Q: How does a small protein grip a site that combines a β-strand, whose backbone needs hydrogen-bond partners, with helices that mix greasy and charged side chains? The target is a MADS-box domain-containing protein from Capsella rubella, and the binder is a 69-residue minibinder.

Target sequence: MAPRQKREIKFIENERSRLSTFRRRQCSIFKKADELSKIPDVEVCVLLVSPTNISYTFGKPSLINNVERNLMKELEQLEMHEELLRKRNQEELEKSKMLEKVELEDLVAFKEKLEALRADRKRRHEEMKASATLLMLSEETENKKMKIEADPREKYELQPRIPRNYVE

Starting binder: MSEFVKEMRAKLEIGGKEILEMIAEQLPDGEIILIIKPSDGFDELSDEEIEEFFKRAKKMIKKMKKMLQ

This is the structural model for those sequences.
């Protein structure tokens, strides 16, 4: 069972107090390590580094050297992994910038297409208004003599409303 | 680098921060090497916390020895 400790790790404010506390904890850990090392077929290796960067070790010298070498290899592997992740993140960043540029270029092209379609629709609307004005002037001459009641018949002007990916 | 057959790891955390790590490696001849790696703040451990950590170490060793039999 691991009791959940609520206390936070306290920073020891001065170096002398920290060294004294370190030495006491080191002694406690080494004593417990010694007790464990008495179990048959068990070798215990403890590596401590003080706040002043002095190494304190427990265990057979050959094991300590082997453990230190393995830890250095682990650090080298972690450094290589971090370097690979950094290169990968840089490649992803460059890819993201390139995609963003393409997206902006696509949006600009789409906006220009919409503006052209809008201008074409406006031109067609003006052409239709001009034609309708000429037609209304001729109908107005006839219409002065007649009053037309609203026919409930729906307006069924057939305009081809075909969505086009291409205009022109 | 040791060529081990089995490895078990355990960590002691206080306030979500790792304080000690224990690594137990079993060699082909059955020998168990226990490696204890402190992190920042290990000097703030109480005697009770150290005792509990080493009780876990004994349980790990017993578990590894049982798997060999």
């Amino acid at each position: 069972m691991a009791p959940r400790q609520k206390r936070e790790i306290k920073f020891i404010e001065n170096e002398r107090s920290r060294l004294s506390t370190f030495r006491r904890r080191q002694c406690s850990i080494f004593k417990k390590a010694d007790e464990l090392s008495k179990i048959p077929d068990v070798e215990v290796c403890v590596l401590l580094v003080s706040p002043t960067n002095i190494s304190y070790t427990f265990g057979k010298p050959s094991l300590i050297n082997n453990v230190e070498r393995n830890l250095m290899k682990e650090l080298e592997q972690l450094e290589m992994h971090e370097e690979l992740l950094r290169k990968r993140n840089q490649e992803e960043l460059e890819k993201s910038k390139m995609l963003e540029k393409v997206e902006l270029e696509d949006l600009v092209a789409f906006k220009e297409k919409l503006e052209a379609l809008r201008a074409d629709r406006k031109r067609r609307h003006e052409e239709m208004k001009a034609s309708a004005t000429l037609l209304m002037l001729s109908e107005e001459t006839e219409n002065k003599k007649m009053k037309i009641e609203a026919d409930p018949r729906e307006k069924y002007e057939l305009q081809p409303r075909i969505p086009r990916n291409y205009v022109e | 680098m040791s060529e081990f057959v089995k490895e078990m790891r355990a960590k002691l955390e206080i306030g979500g921060k790792e304080i000690l790590e224990m690594i137990a490696e079993q060699l082909p001849d059955g020998e168990i090497i226990l490696i204890i790696k402190p992190s920042d703040g290990f000097d703030e451990l109480s005697d009770e916390e150290i005792e509990e950590f080493f009780k876990r170490a004994k349980k790990m060793i017993k578990k590894m020895k049982k798997m060999l039999q």

A: All structures and outcomes here come from computation, not from experiment. In the starting model, binder I32, L34 and I36 pair through their backbone with the target from D41 to L47. A binder loop then runs past target F22 and R25, and the following helix lies against target I29, K32 and L36. Each round is compared with the baseline, the best design so far.

Q: What do E31K and D43E do to the binder?

A: Predicted affinity is higher, and both mutations enter the baseline. On the pairing strand, binder E31 sits close to target E43, a like charge, whereas K31 forms a salt bridge with it. In the loop, the binder's own E43 keeps the aspartate's contacts with target T21, F22 and R25, and its longer side chain adds a salt bridge to target R18. Both improve charge matching, but their contributions cannot be separated.

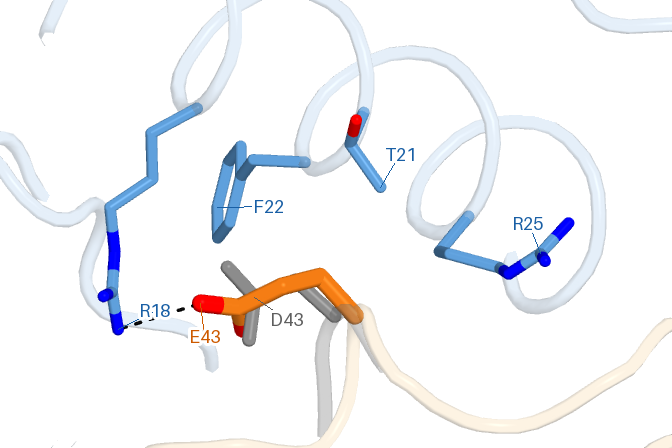
Binder D43E with target R18, T21, F22 and R25, the old binder laid onto the new pose; the old side chain is gray, the new one orange and the target's residues blue. Throughout, dashed lines are the polar contacts of just the one model drawn; a bond that most other predictions lack is treated as absent in the text.

Q: What about L34V, in the middle of that strand?

A: Predicted affinity is about the same, so the baseline keeps leucine. Valine preserves the backbone hydrogen bonds to target E43 and C45 and the packing on target V44, although binder I61 loses touch with target I39. In this background, the shorter side chain seems adequate.

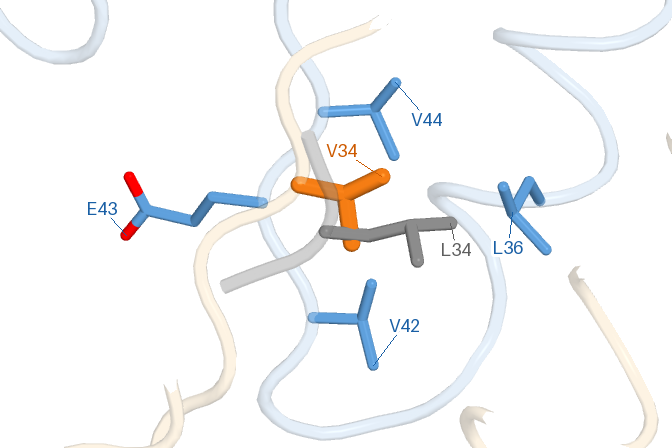
Binder L34V with target L36, V42, E43 and V44.

Q: How does the binder fare with I32L and L45M?

A: It underperforms in silico, and neither mutation is kept. Binder L32 retains the strand pairing and adds packing on target V42, while M45 retains the loop's backbone hydrogen bond to target R25. The pose shifts, however. These contacts do not explain the decline, and either mutation could be responsible.

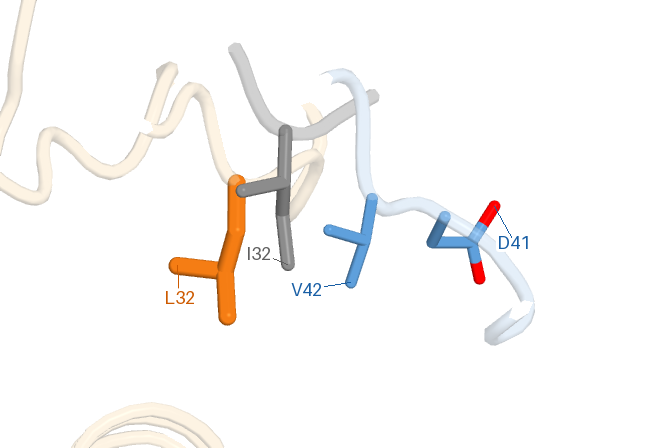
Binder I32L with target D41 and V42.

Q: And D47N, at the start of the binder's helix?

A: The predicted effect is neutral, and D47 stays. Its salt bridge with target R25 becomes a hydrogen bond from asparagine, which suggests that an uncharged polar partner serves about as well here.

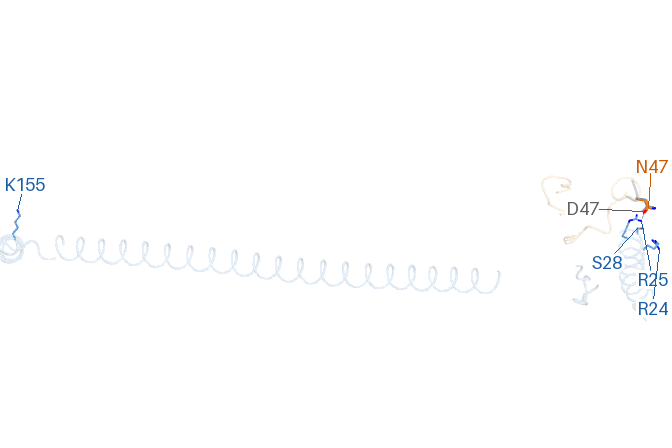
Binder D47N with target R24, R25, S28 and K155.

Q: What happens with G16Q and I36E?

A: Predicted affinity is much lower, and the pair is dropped. The model no longer places the binder with confidence, so there are no new contacts to interpret. Binder G16 has no steady target contact in the baseline, but I36 pairs with target C45 and L47 and rests on V46. Burying a carboxylate there is a plausible cause, though losing glycine's flexibility could also matter.

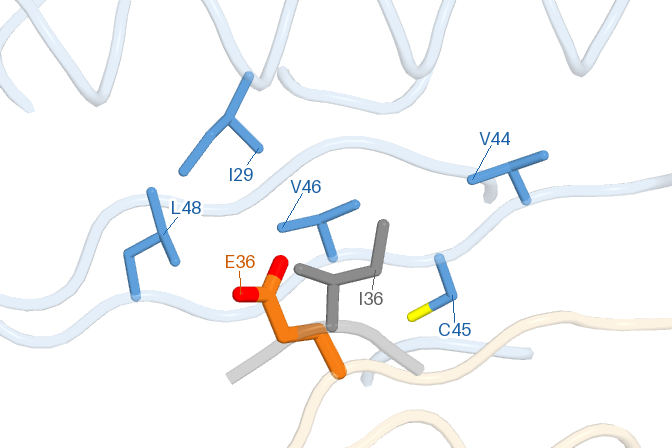
Binder I36E with target I29, V44, C45, V46 and L48.

Q: What do G16K and I33S give?

A: The pair performs on par with the baseline in silico and is not adopted. Binder K16, like the glycine, finds no steady partner. Binder I33 packs against target E43 and L63, which serine only grazes, while binder K31 gains contact with target D41. The packing at position 33 appears dispensable, unless the other changes offset its loss.

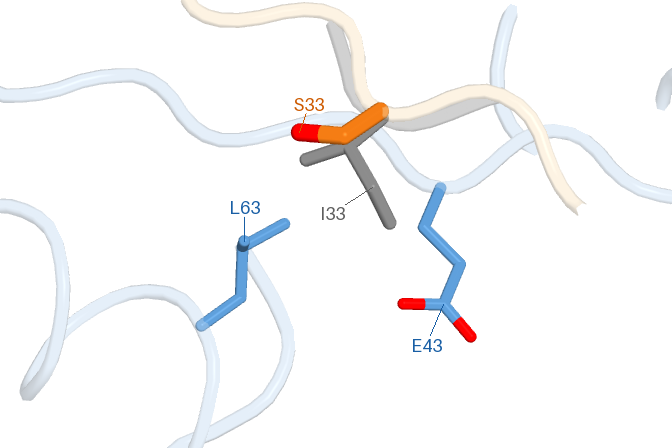
Binder I33S with target E43 and L63.

Q: What does F42L do in the binder's loop?

A: It outperforms the baseline in silico and is carried forward. Leucine sits against the same target residues as phenylalanine: F22, R25, I29 and L48. Nearby, binder P38 gains packing on target L47 and L71, and binder I50 on target R25. The smaller hydrophobic side chain may let its neighbours settle closer, although binder E43 loses its backbone hydrogen bond to target R25 and binder I61 its contact with target I39.

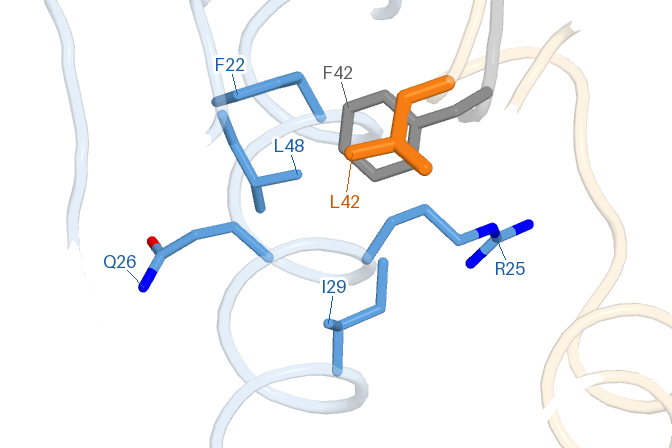
Binder F42L with target F22, R25, Q26, I29 and L48.

Q: And L42K at the same position?

A: The predicted effect is strongly negative, so L42 remains. Lysine gives up the leucine's packing and only brushes target V49. The pose moves, and binder E43 comes away from target T21 and F22. A positive charge is probably unwelcome in a largely nonpolar pocket bordered by target R25, where both phenylalanine and leucine fit.

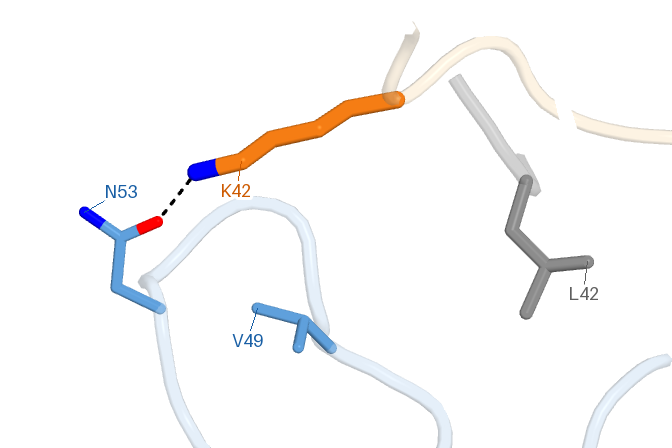
Binder L42K with target V49 and N53, the old binder laid onto the new pose.

Q: How does I35T, on the pairing strand, compare?

A: Predicted affinity is essentially unchanged, and I35 stays. Threonine still packs on target V67, though binder I33 loses contact with target E43. Both side chains are β-branched and suit a strand, which may explain why the added hydroxyl is tolerated.

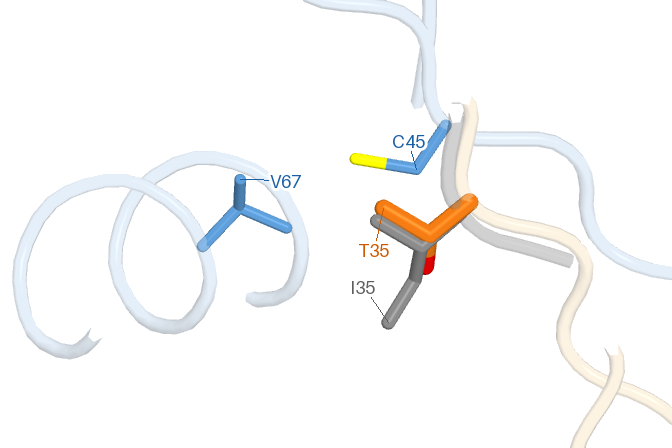
Binder I35T with target C45 and V67.

Q: What comes of K58R in the binder's helix?

A: It ties with the baseline in silico and is set aside. Arginine keeps the packing on target L36 and adds a salt bridge with target E35, while binder I61 regains target I39. An exposed salt bridge competes with water, which may be why this one brings no clear gain.

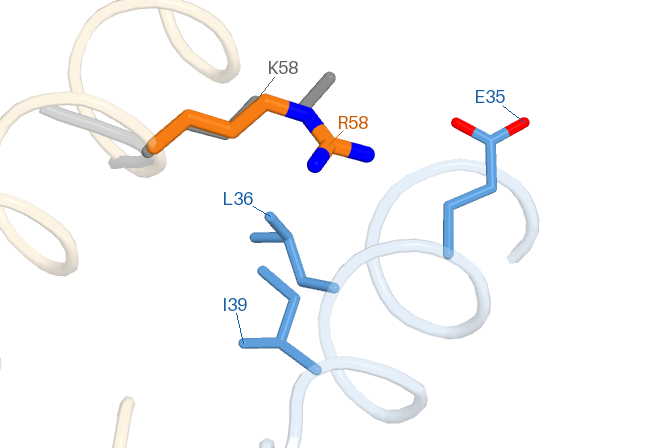
Binder K58R with target E35, L36 and I39.

Q: And the same exchange on the strand, K31R?

A: The predicted effect is negligible, so K31 is retained. Arginine preserves the salt bridge with target E43 but loses the lysine's packing against it. Either positive side chain seems to suit this acidic neighbour.

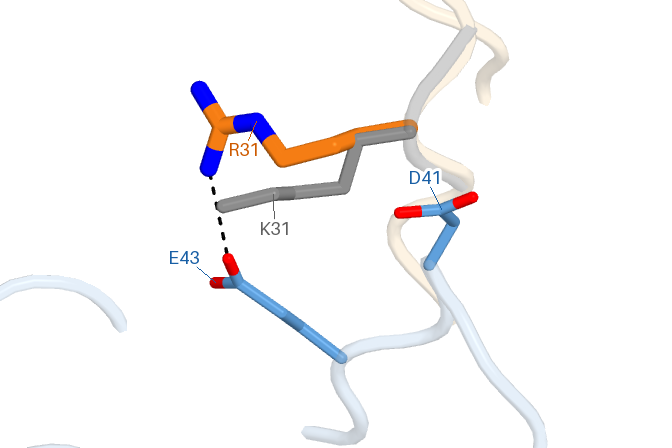
Binder K31R with target D41 and E43.

Q: What does L45K do?

A: Predicted affinity is far lower, and the baseline keeps L45. The loop's backbone hydrogen bond to target R25 survives, but the pose shifts, parting binder P38 from target L71 and binder F54 from target A33. The local contact does not explain so large a drop. Leucine may help shape the loop, which would also fit the earlier decline with methionine, and lysine may additionally be repelled by target R25.

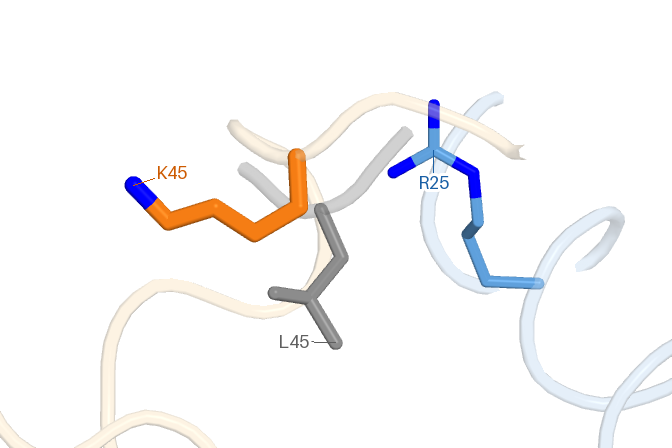
Binder L45K with target R25.

Q: How about I50Y, in the binder's helix?

A: This mutation underperforms in silico and is discarded. Isoleucine packs on target R25 and I29, whereas tyrosine keeps only I29. Binder P38 also loses target L47 and L71, and binder L42 loses target L48. The bulky ring seems to fit less well than a compact hydrophobic group, loosening the neighbouring loop.

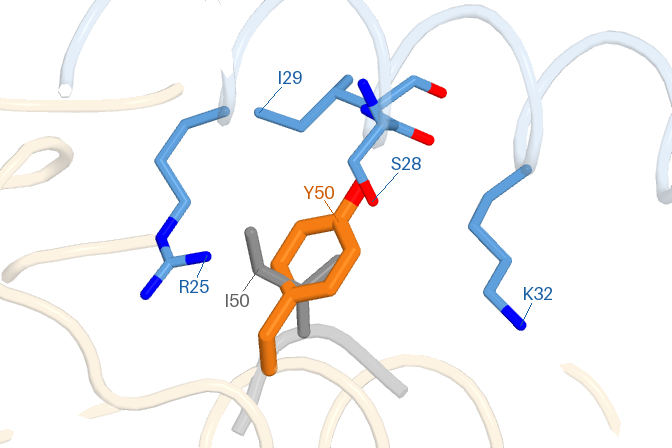
Binder I50Y with target R25, S28, I29 and K32.

Q: And K65R, near the far end of that helix?

A: Predicted affinity holds level, and K65 stays. Arginine donates a hydrogen bond to the backbone of target P40 just as lysine does, so the two look interchangeable. Binder E43 loses its packing on target F22 without evident cost.

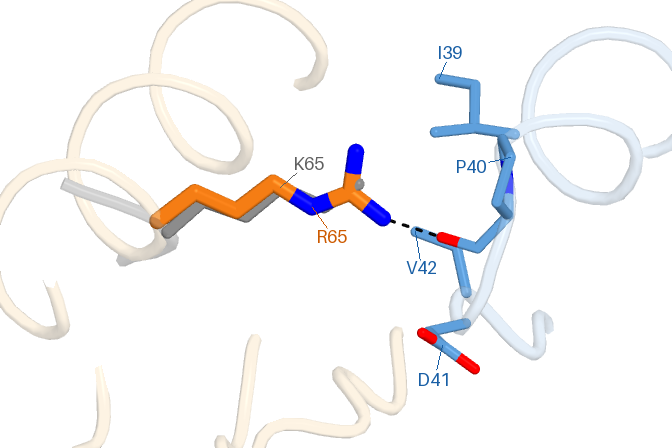
Binder K65R with target I39, P40, D41 and V42.

Q: What does S46W do in the loop?

A: The predicted effect is positive, and W46 joins the baseline. Serine only skims target R25, whereas tryptophan packs on target R7. A broad aromatic ring is a good partner for arginine's flat, charged group and aliphatic stem, which may account for the gain. Binder R9 also forms a salt bridge with target E74, while binder P38 and F54 lose target L71 and A33, respectively.

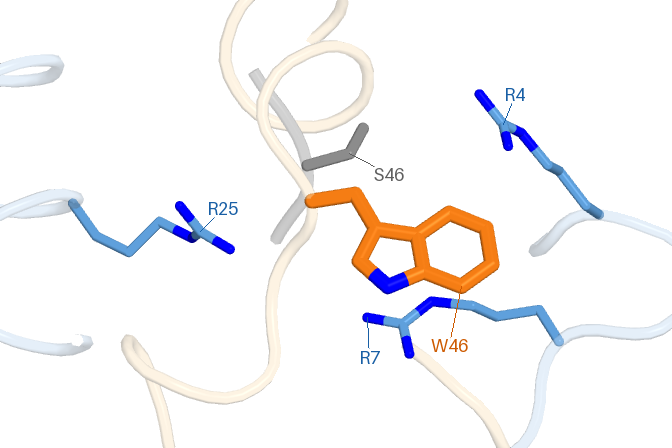
Binder S46W with target R4, R7 and R25.

Q: What follows from E49W and I50E?

A: Together they underperform badly in silico, and both are rejected. Binder E49 forms a salt bridge with target R7, but W49 packs on target I29 instead. Binder E50 trades the isoleucine's packing on target R25 and I29 for a hydrogen bond to target S28. The pose changes, and binder L42 loses target F22. Swapping the charged and hydrophobic positions probably mismatches this helix with the target, though neither mutation can be blamed alone.

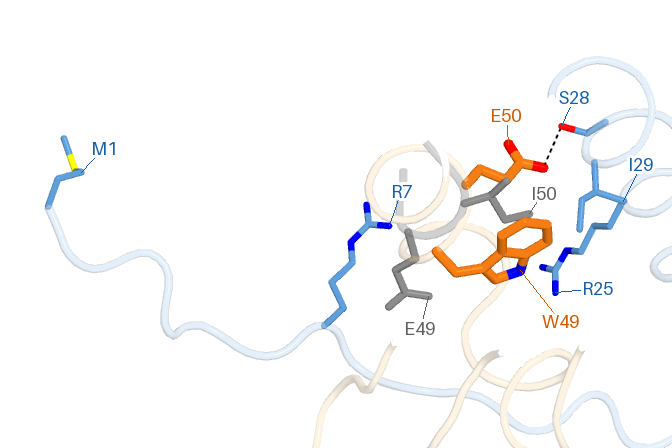
Binder I50E and E49W with target M1, R7, R25, S28 and I29.

Q: How do D47E and K65L fare?

A: Predicted affinity shows little change, so neither is taken up. Binder E47 keeps the salt bridge with target R25, packs against it and hydrogen-bonds to target S28. Binder L65 cannot make the lysine's hydrogen bond to target P40, and binder K31 exchanges its salt bridge with target E43 for packing on D41. Gains and losses may cancel, or each may be minor.

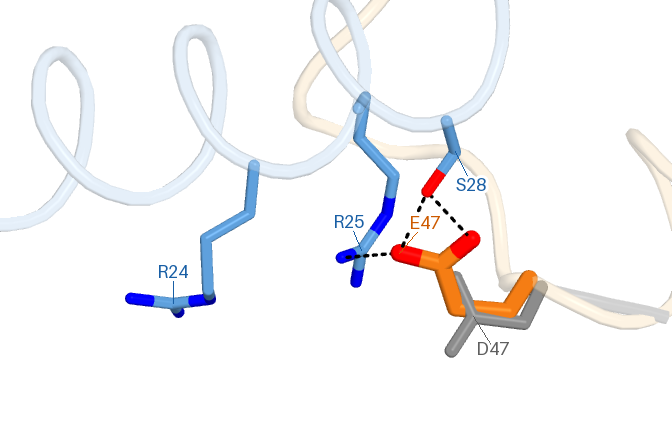
Binder D47E with target R24, R25 and S28.

Q: What does L34V do on the present baseline?

A: Here predicted affinity is much lower, and L34 stays. Valine again keeps the strand pairing and the contact with target V44, but the pose shifts. Binder R9 loses its salt bridge with target E74, binder K37 leaves target L71, and binder L42 leaves target R25. The same mutation was neutral before F42L and S46W, so its effect appears to depend on the background, for reasons its own contacts do not reveal.

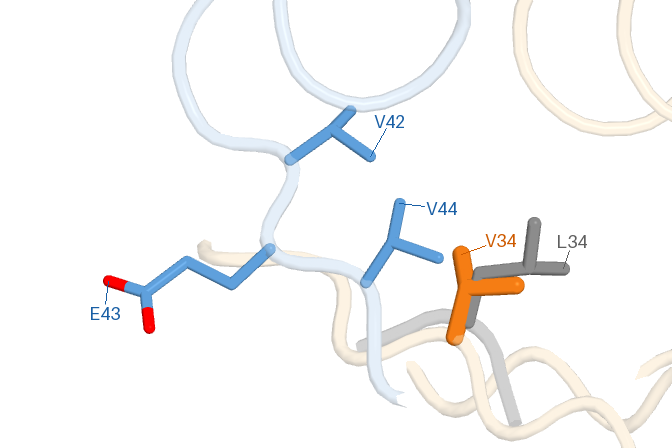
Binder L34V with target V42, E43 and V44, the old binder laid onto the new pose.

Q: Which design is best overall?

A: The one carrying E31K, F42L, D43E and S46W. It far outperforms the starting binder in silico, and its interface is predicted with confidence.

Final binder: MSEFVKEMRAKLEIGGKEILEMIAEQLPDGKIILIIKPSDGLEELWDEEIEEFFKRAKKMIKKMKKMLQ

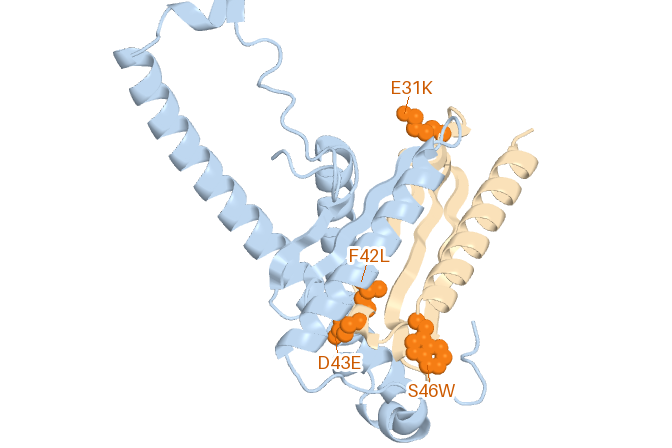
The whole final complex, with the target pale blue, the binder pale orange and the side chains that differ from the start as orange spheres.

Q: What does this target want from a binder?

A: The predictions favor a hydrophobic strand, with binder I32, L34 and I36 pairing along target D41 to L47. They favor leucine at binder position 42, against target F22, R25, I29 and L48, and another leucine at 45. Compact I50 suits target I29, with binder F54 packing alongside.

Around this core, the best model has a positive side chain at binder 31 facing target E43, glutamates at binder 43 and 49 near target R18 and R7, and tryptophan at binder 46 on target R7. Binder positions 33, 35, 47, 58 and 65 tolerate the substitutions tried.

The predictions argue against lysine at binder 42 or 45, tyrosine at 50, and valine at 34 in the final background. Glutamate at 36 or 50 also looks risky, though each appears only alongside another mutation. Overall, they favor keeping the hydrophobic core snug and placing complementary charges at its rim.